A binder for this site on the phage infection protein from Methylobacterium faces a mixed surface: helices on which leucine, isoleucine and valine lie among charged arginines and aspartates. It has to cover the greasy patches without stranding a charge away from water or a partner.

The target sequence: MRMVLLAGLAASFATTGLAQTPGEFLGRDLRDRGAGIVATDRARDDFAVARERAAMGNEVGAAVAQERGLVERDRADRDVIAADRNRELYRLTR

The starting design, a 93-residue minibinder: MEKKLEKITEKMIKKVKKNSDDLEKVADYIYDYQKKLRKLIGKSKKAEKYLDKALDLIKKYAKKYGLSPEIANIVYNSVSSFSQAVKDFKRSR

All structures and outcomes here are computed predictions, untested by experiment. Each variant is built on the best design so far and compared with it, and edits carry forward only if the variant ranks better.

## Position 27

What does Ala27→Asn do in the binder's second helix? The variant ranks about the same. Asparagine keeps alanine's contacts with target Leu26 and Leu30 and adds a hydrogen bond to the Leu26 backbone, which may only repay the cost of taking an amide out of water.

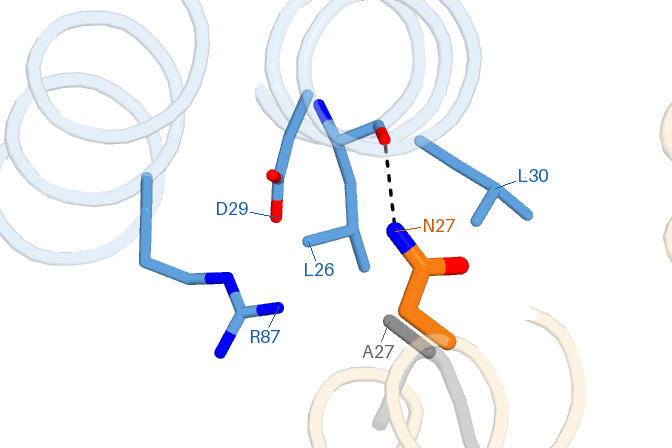
Ala27→Asn near target Leu26, Asp29, Leu30 and Arg87, with the old side chain gray, the new one orange and target residues blue. Each close-up shows one of several predicted models, with close polar atoms joined by dashes; the discussion ignores those that don't recur across predictions.

## Positions 76 and 89

How do Tyr76→Gly and Phe89→Tyr fare in the fourth helix? They outperform the start in silico, and both carry forward. Position 76 makes no lasting target contact either way. Phe89 lay against target Val38, Asp41 and Arg42, while tyrosine meets Val38, Arg42 and Asp45 and hydrogen-bonds to Asp45. That bond is a plausible cause, though neither edit is tested alone.

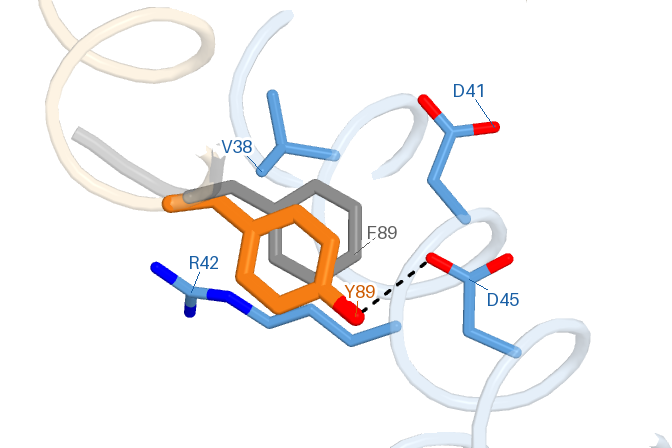
Phe89→Tyr with target Val38, Asp41, Arg42 and Asp45.

## Positions 82 and 86

What follows from Phe82→Tyr with Val86→Glu? The pair ranks worse. The ring stays over target Gly34 but trades Ile37 for Val38, which position 86 only grazes before and after. Binder Arg93 also nears the like charge of target Arg42. Added polarity beside a nonpolar patch may be costly, but either edit could be responsible.

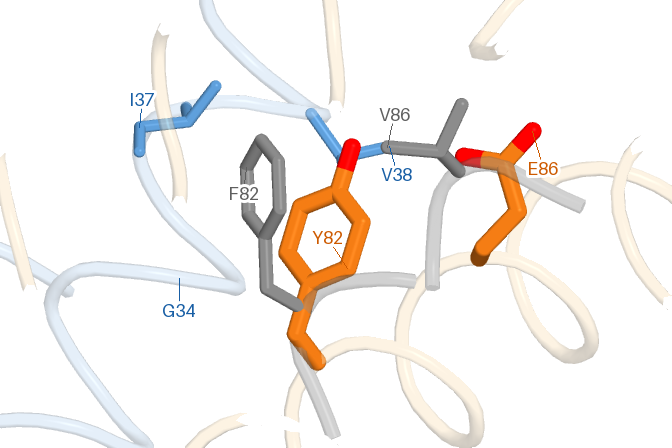
Phe82→Tyr and Val86→Glu with target Gly34, Ile37 and Val38.

## Position 34

How does Gln34→Met in the second helix compare? It is predicted to bind better and joins the best design so far. Glutamine only brushed target Leu30, Gly34 and Ile37, whereas methionine settles against Leu30. A flexible, nonpolar chain probably suits that leucine better than an amide does.

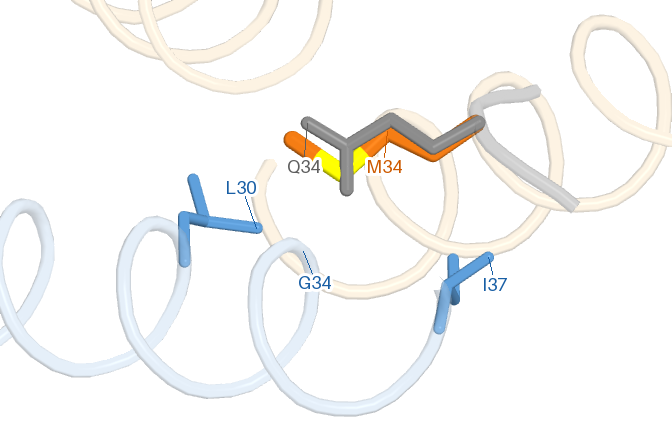
Gln34→Met with target Leu30, Gly34 and Ile37.

## Positions 24 and 34

What happens with Glu24→Ser and Met34→Gln? The variant underperforms in silico by a wide margin. Glu24 lay against target Tyr90 and formed salt bridges with Arg87, Arg91 and Arg94, all bridges that the short, neutral serine loses. Glutamine also gives up the close contact with target Leu30, so both losses probably count.

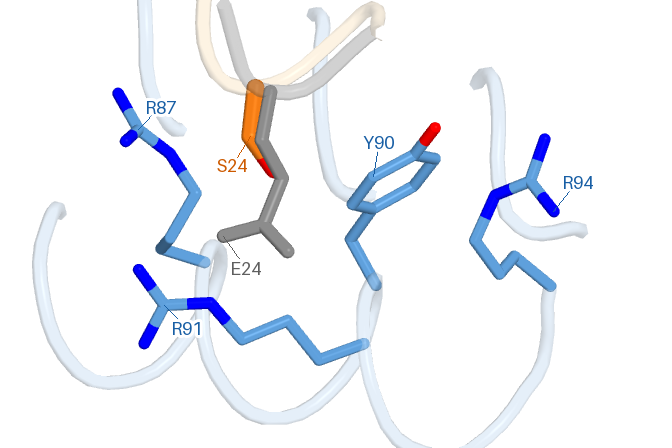
Glu24→Ser with target Arg87, Tyr90, Arg91 and Arg94.

## Position 81

Does Ser81→Phe in the fourth helix matter? The ranking is essentially unchanged. Serine hardly reached target Arg31, and phenylalanine rests against it. Aromatic rings can pair well with arginine, but this contact seems to add little.

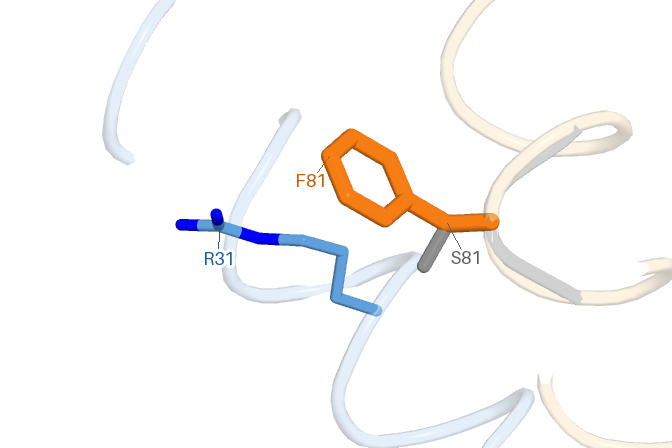
Ser81→Phe beside target Arg31.

## Position 38

What is the effect of Arg38→Gln in the second helix? Predicted binding stays about level. Contact with target Ile37 persists, and the salt bridge to Asp41 becomes a hydrogen bond. Despite some rearranged contacts at binder Met34 and Tyr89, the charge here appears dispensable.

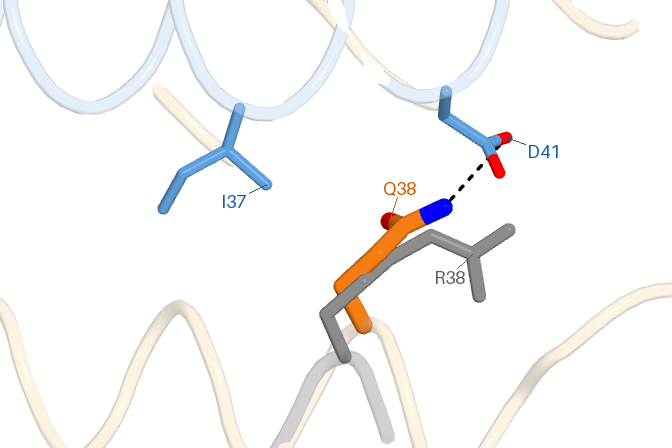
Arg38→Gln with target Ile37 and Asp41.

## Positions 24 and 89

Where do Glu24→Lys and Tyr89→Leu leave the design? It ranks far worse. No reliable binding arrangement emerges, so the new contacts are unknown. Lysine would bring a positive charge to the target's arginine cluster, and leucine cannot hydrogen-bond to target Asp45. Either or both could explain the drop.

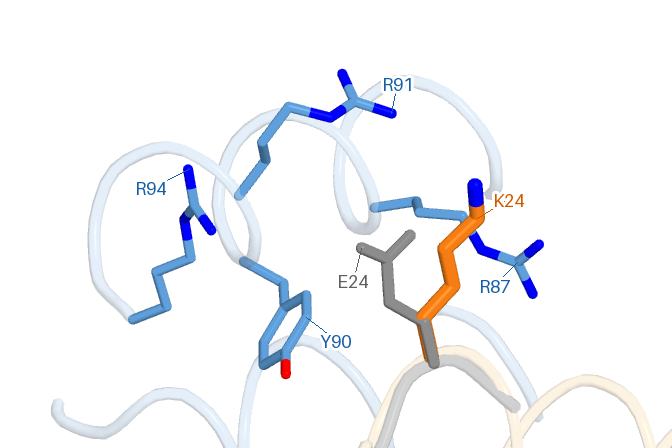
Glu24→Lys with target Arg87, Tyr90, Arg91 and Arg94.

## An aromatic ring at 38

What about Arg38→Phe? It performs about equally in silico. The ring touches target Ile37 and Asp41 without arginine's salt bridge, and binder Lys43 pairs with Asp41 instead, perhaps compensating. As with glutamine, the Ile37 contact survives.

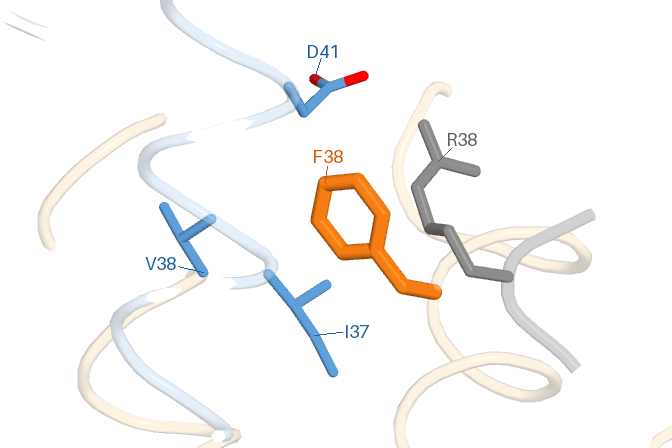
Arg38→Phe with target Ile37, Val38 and Asp41.

## Positions 34 and 85

How does the design respond to Met34→Tyr and Ala85→Val? It is predicted to bind worse. Tyrosine spreads over target Leu30, Gly34 and Ile37 and hydrogen-bonds to the Leu30 backbone, while valine firms up alanine's faint contact with Val38. However, binder Lys35 loses its contact with target Ile37, and binder Tyr89 no longer rests against Asp45. The added bulk of either edit may disturb the fit.

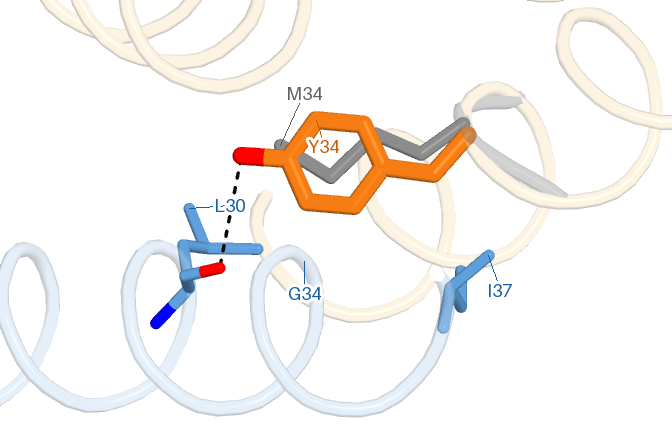
Met34→Tyr with target Leu30, Gly34 and Ile37, the old binder laid onto the new pose.

## A charge at 34

And Met34→Lys on its own? This variant ranks far worse. A hydrogen bond to the backbone of target Leu30 replaces methionine's nonpolar contact, and binder Tyr89 again rests less closely on target Asp45. Lysine is similarly long and flexible, so its charge in nonpolar surroundings is the likely problem.

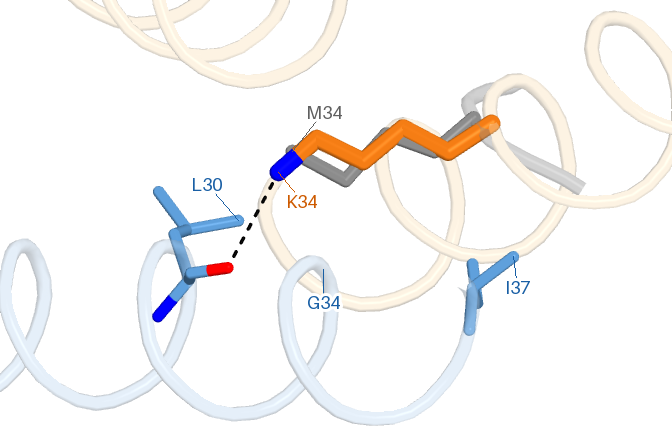
Met34→Lys with target Leu30, Gly34 and Ile37.

## Position 93

What does Arg93→Lys change at the binder's tail? The ranking barely moves. Both residues form a salt bridge with target Asp45, suggesting that either positive group serves.

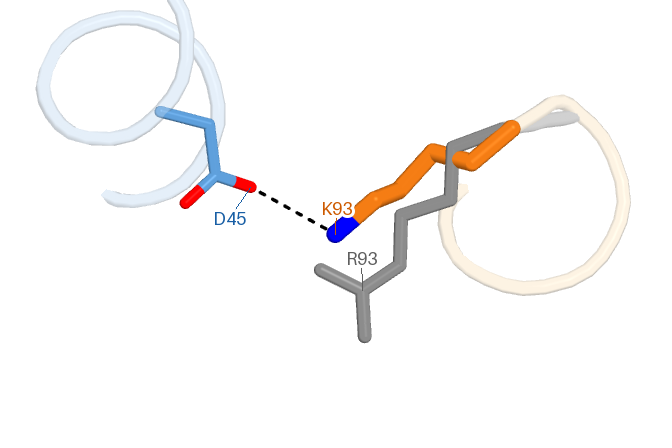
Arg93→Lys beside target Asp45.

## Position 85

What comes of Ala85→Phe in the fourth helix? It is predicted to bind about as well as the best design so far. Where alanine just skimmed target Val38, the ring meets Arg31, Gly34, Ala35 and Val38. The contacts do not explain why this wider coverage brings no gain.

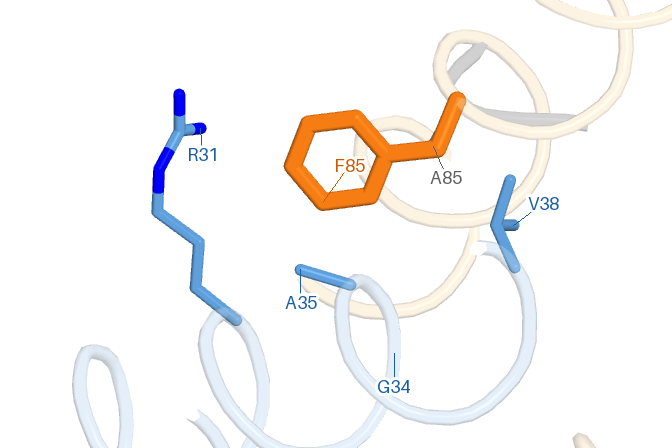
Ala85→Phe with target Arg31, Gly34, Ala35 and Val38.

## Positions 34 and 89

How do Met34→Gln and Tyr89→Phe perform together? They underperform heavily in silico. Both restore starting residues, loosening the contact with target Leu30 and removing the hydrogen bond to Asp45, although binder Arg93 gains a salt bridge with target Asp46. The result fits a role for both Met34 and Tyr89 without separating them.

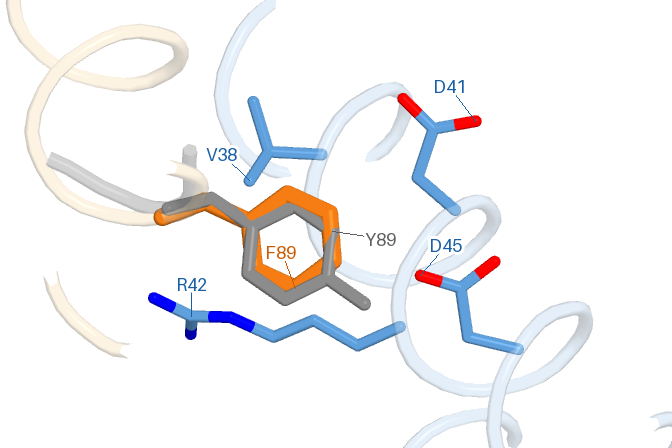
Tyr89→Phe with target Val38, Asp41, Arg42 and Asp45.

## Position 82

What does Phe82→Pro do within the fourth helix? Predicted binding is far worse. The ring's cover of target Gly34 and Ile37 gives way to a contact with Arg31, and the binder shifts, pulling its Ala27 off target Leu30 and its Tyr89 off Val38 and Asp41. Proline removes a large nonpolar surface and tends to kink helices, and both effects may contribute.

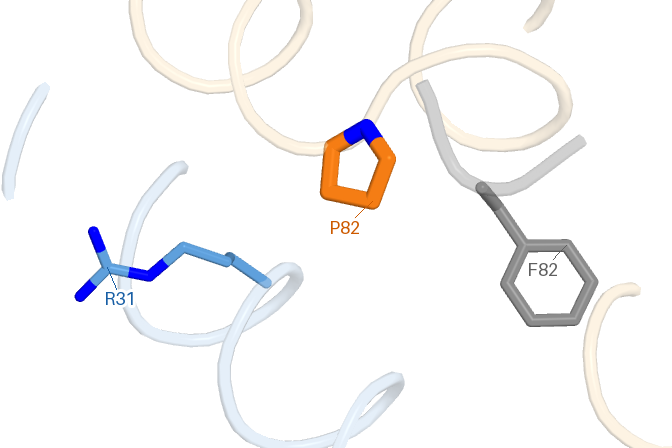
Phe82→Pro beside target Arg31, the old binder laid onto the new pose.

## An aliphatic chain at 85

How does Ala85→Leu compare? It ranks neither better nor worse. Leucine reaches target Ala35 in place of alanine's slight touch on Val38. As with phenylalanine, extra size appears tolerated but unrewarded.

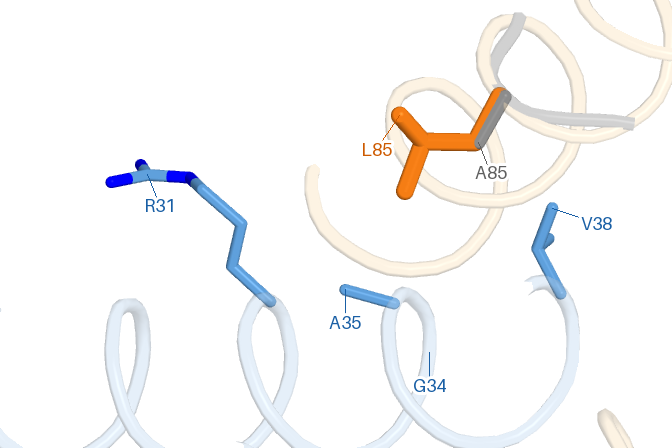
Ala85→Leu with target Arg31, Gly34, Ala35 and Val38.

## The resulting design

The best design overall carries Gln34→Met, Tyr76→Gly and Phe89→Tyr. It ranks far better than the start, and its interface is predicted with confidence.

Its sequence: MEKKLEKITEKMIKKVKKNSDDLEKVADYIYDYMKKLRKLIGKSKKAEKYLDKALDLIKKYAKKYGLSPEIANIVGNSVSSFSQAVKDYKRSR

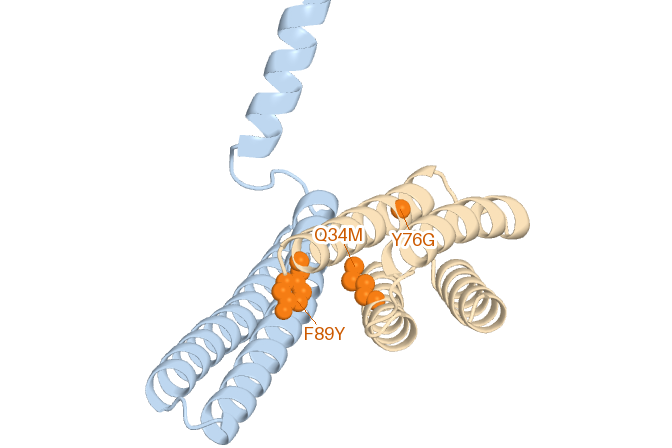
The whole final complex, with the target pale blue, the binder pale orange and side chains that differ from the start as orange spheres.

## What the target asks for

The predictions favor a nonpolar center with matched charges at either end. In the center, binder Ala27, Ile30, Met34 and Ser78 surround target Leu30, and Phe82 covers target Gly34 and Ile37. Methionine at 34 and phenylalanine at 82 are the best of the residues tried there.

At one end, binder Glu24 and Asp28 supply negative charge to the target's cluster of Arg87, Arg91 and Arg94. At the other, binder Tyr89 offers a ring to target Val38 and a hydroxyl to Asp45, which also pairs with binder Lys43 and Arg93. Support for Glu24 and Tyr89 comes from paired edits, so their individual weight is uncertain.

The predictions argue against lysine or glutamine at 34, proline at 82 and, more tentatively, losing the acid at 24. Binder positions 27, 38, 81, 85 and 93 tolerate the single edits tried, but extra contacts there bring no predicted gain.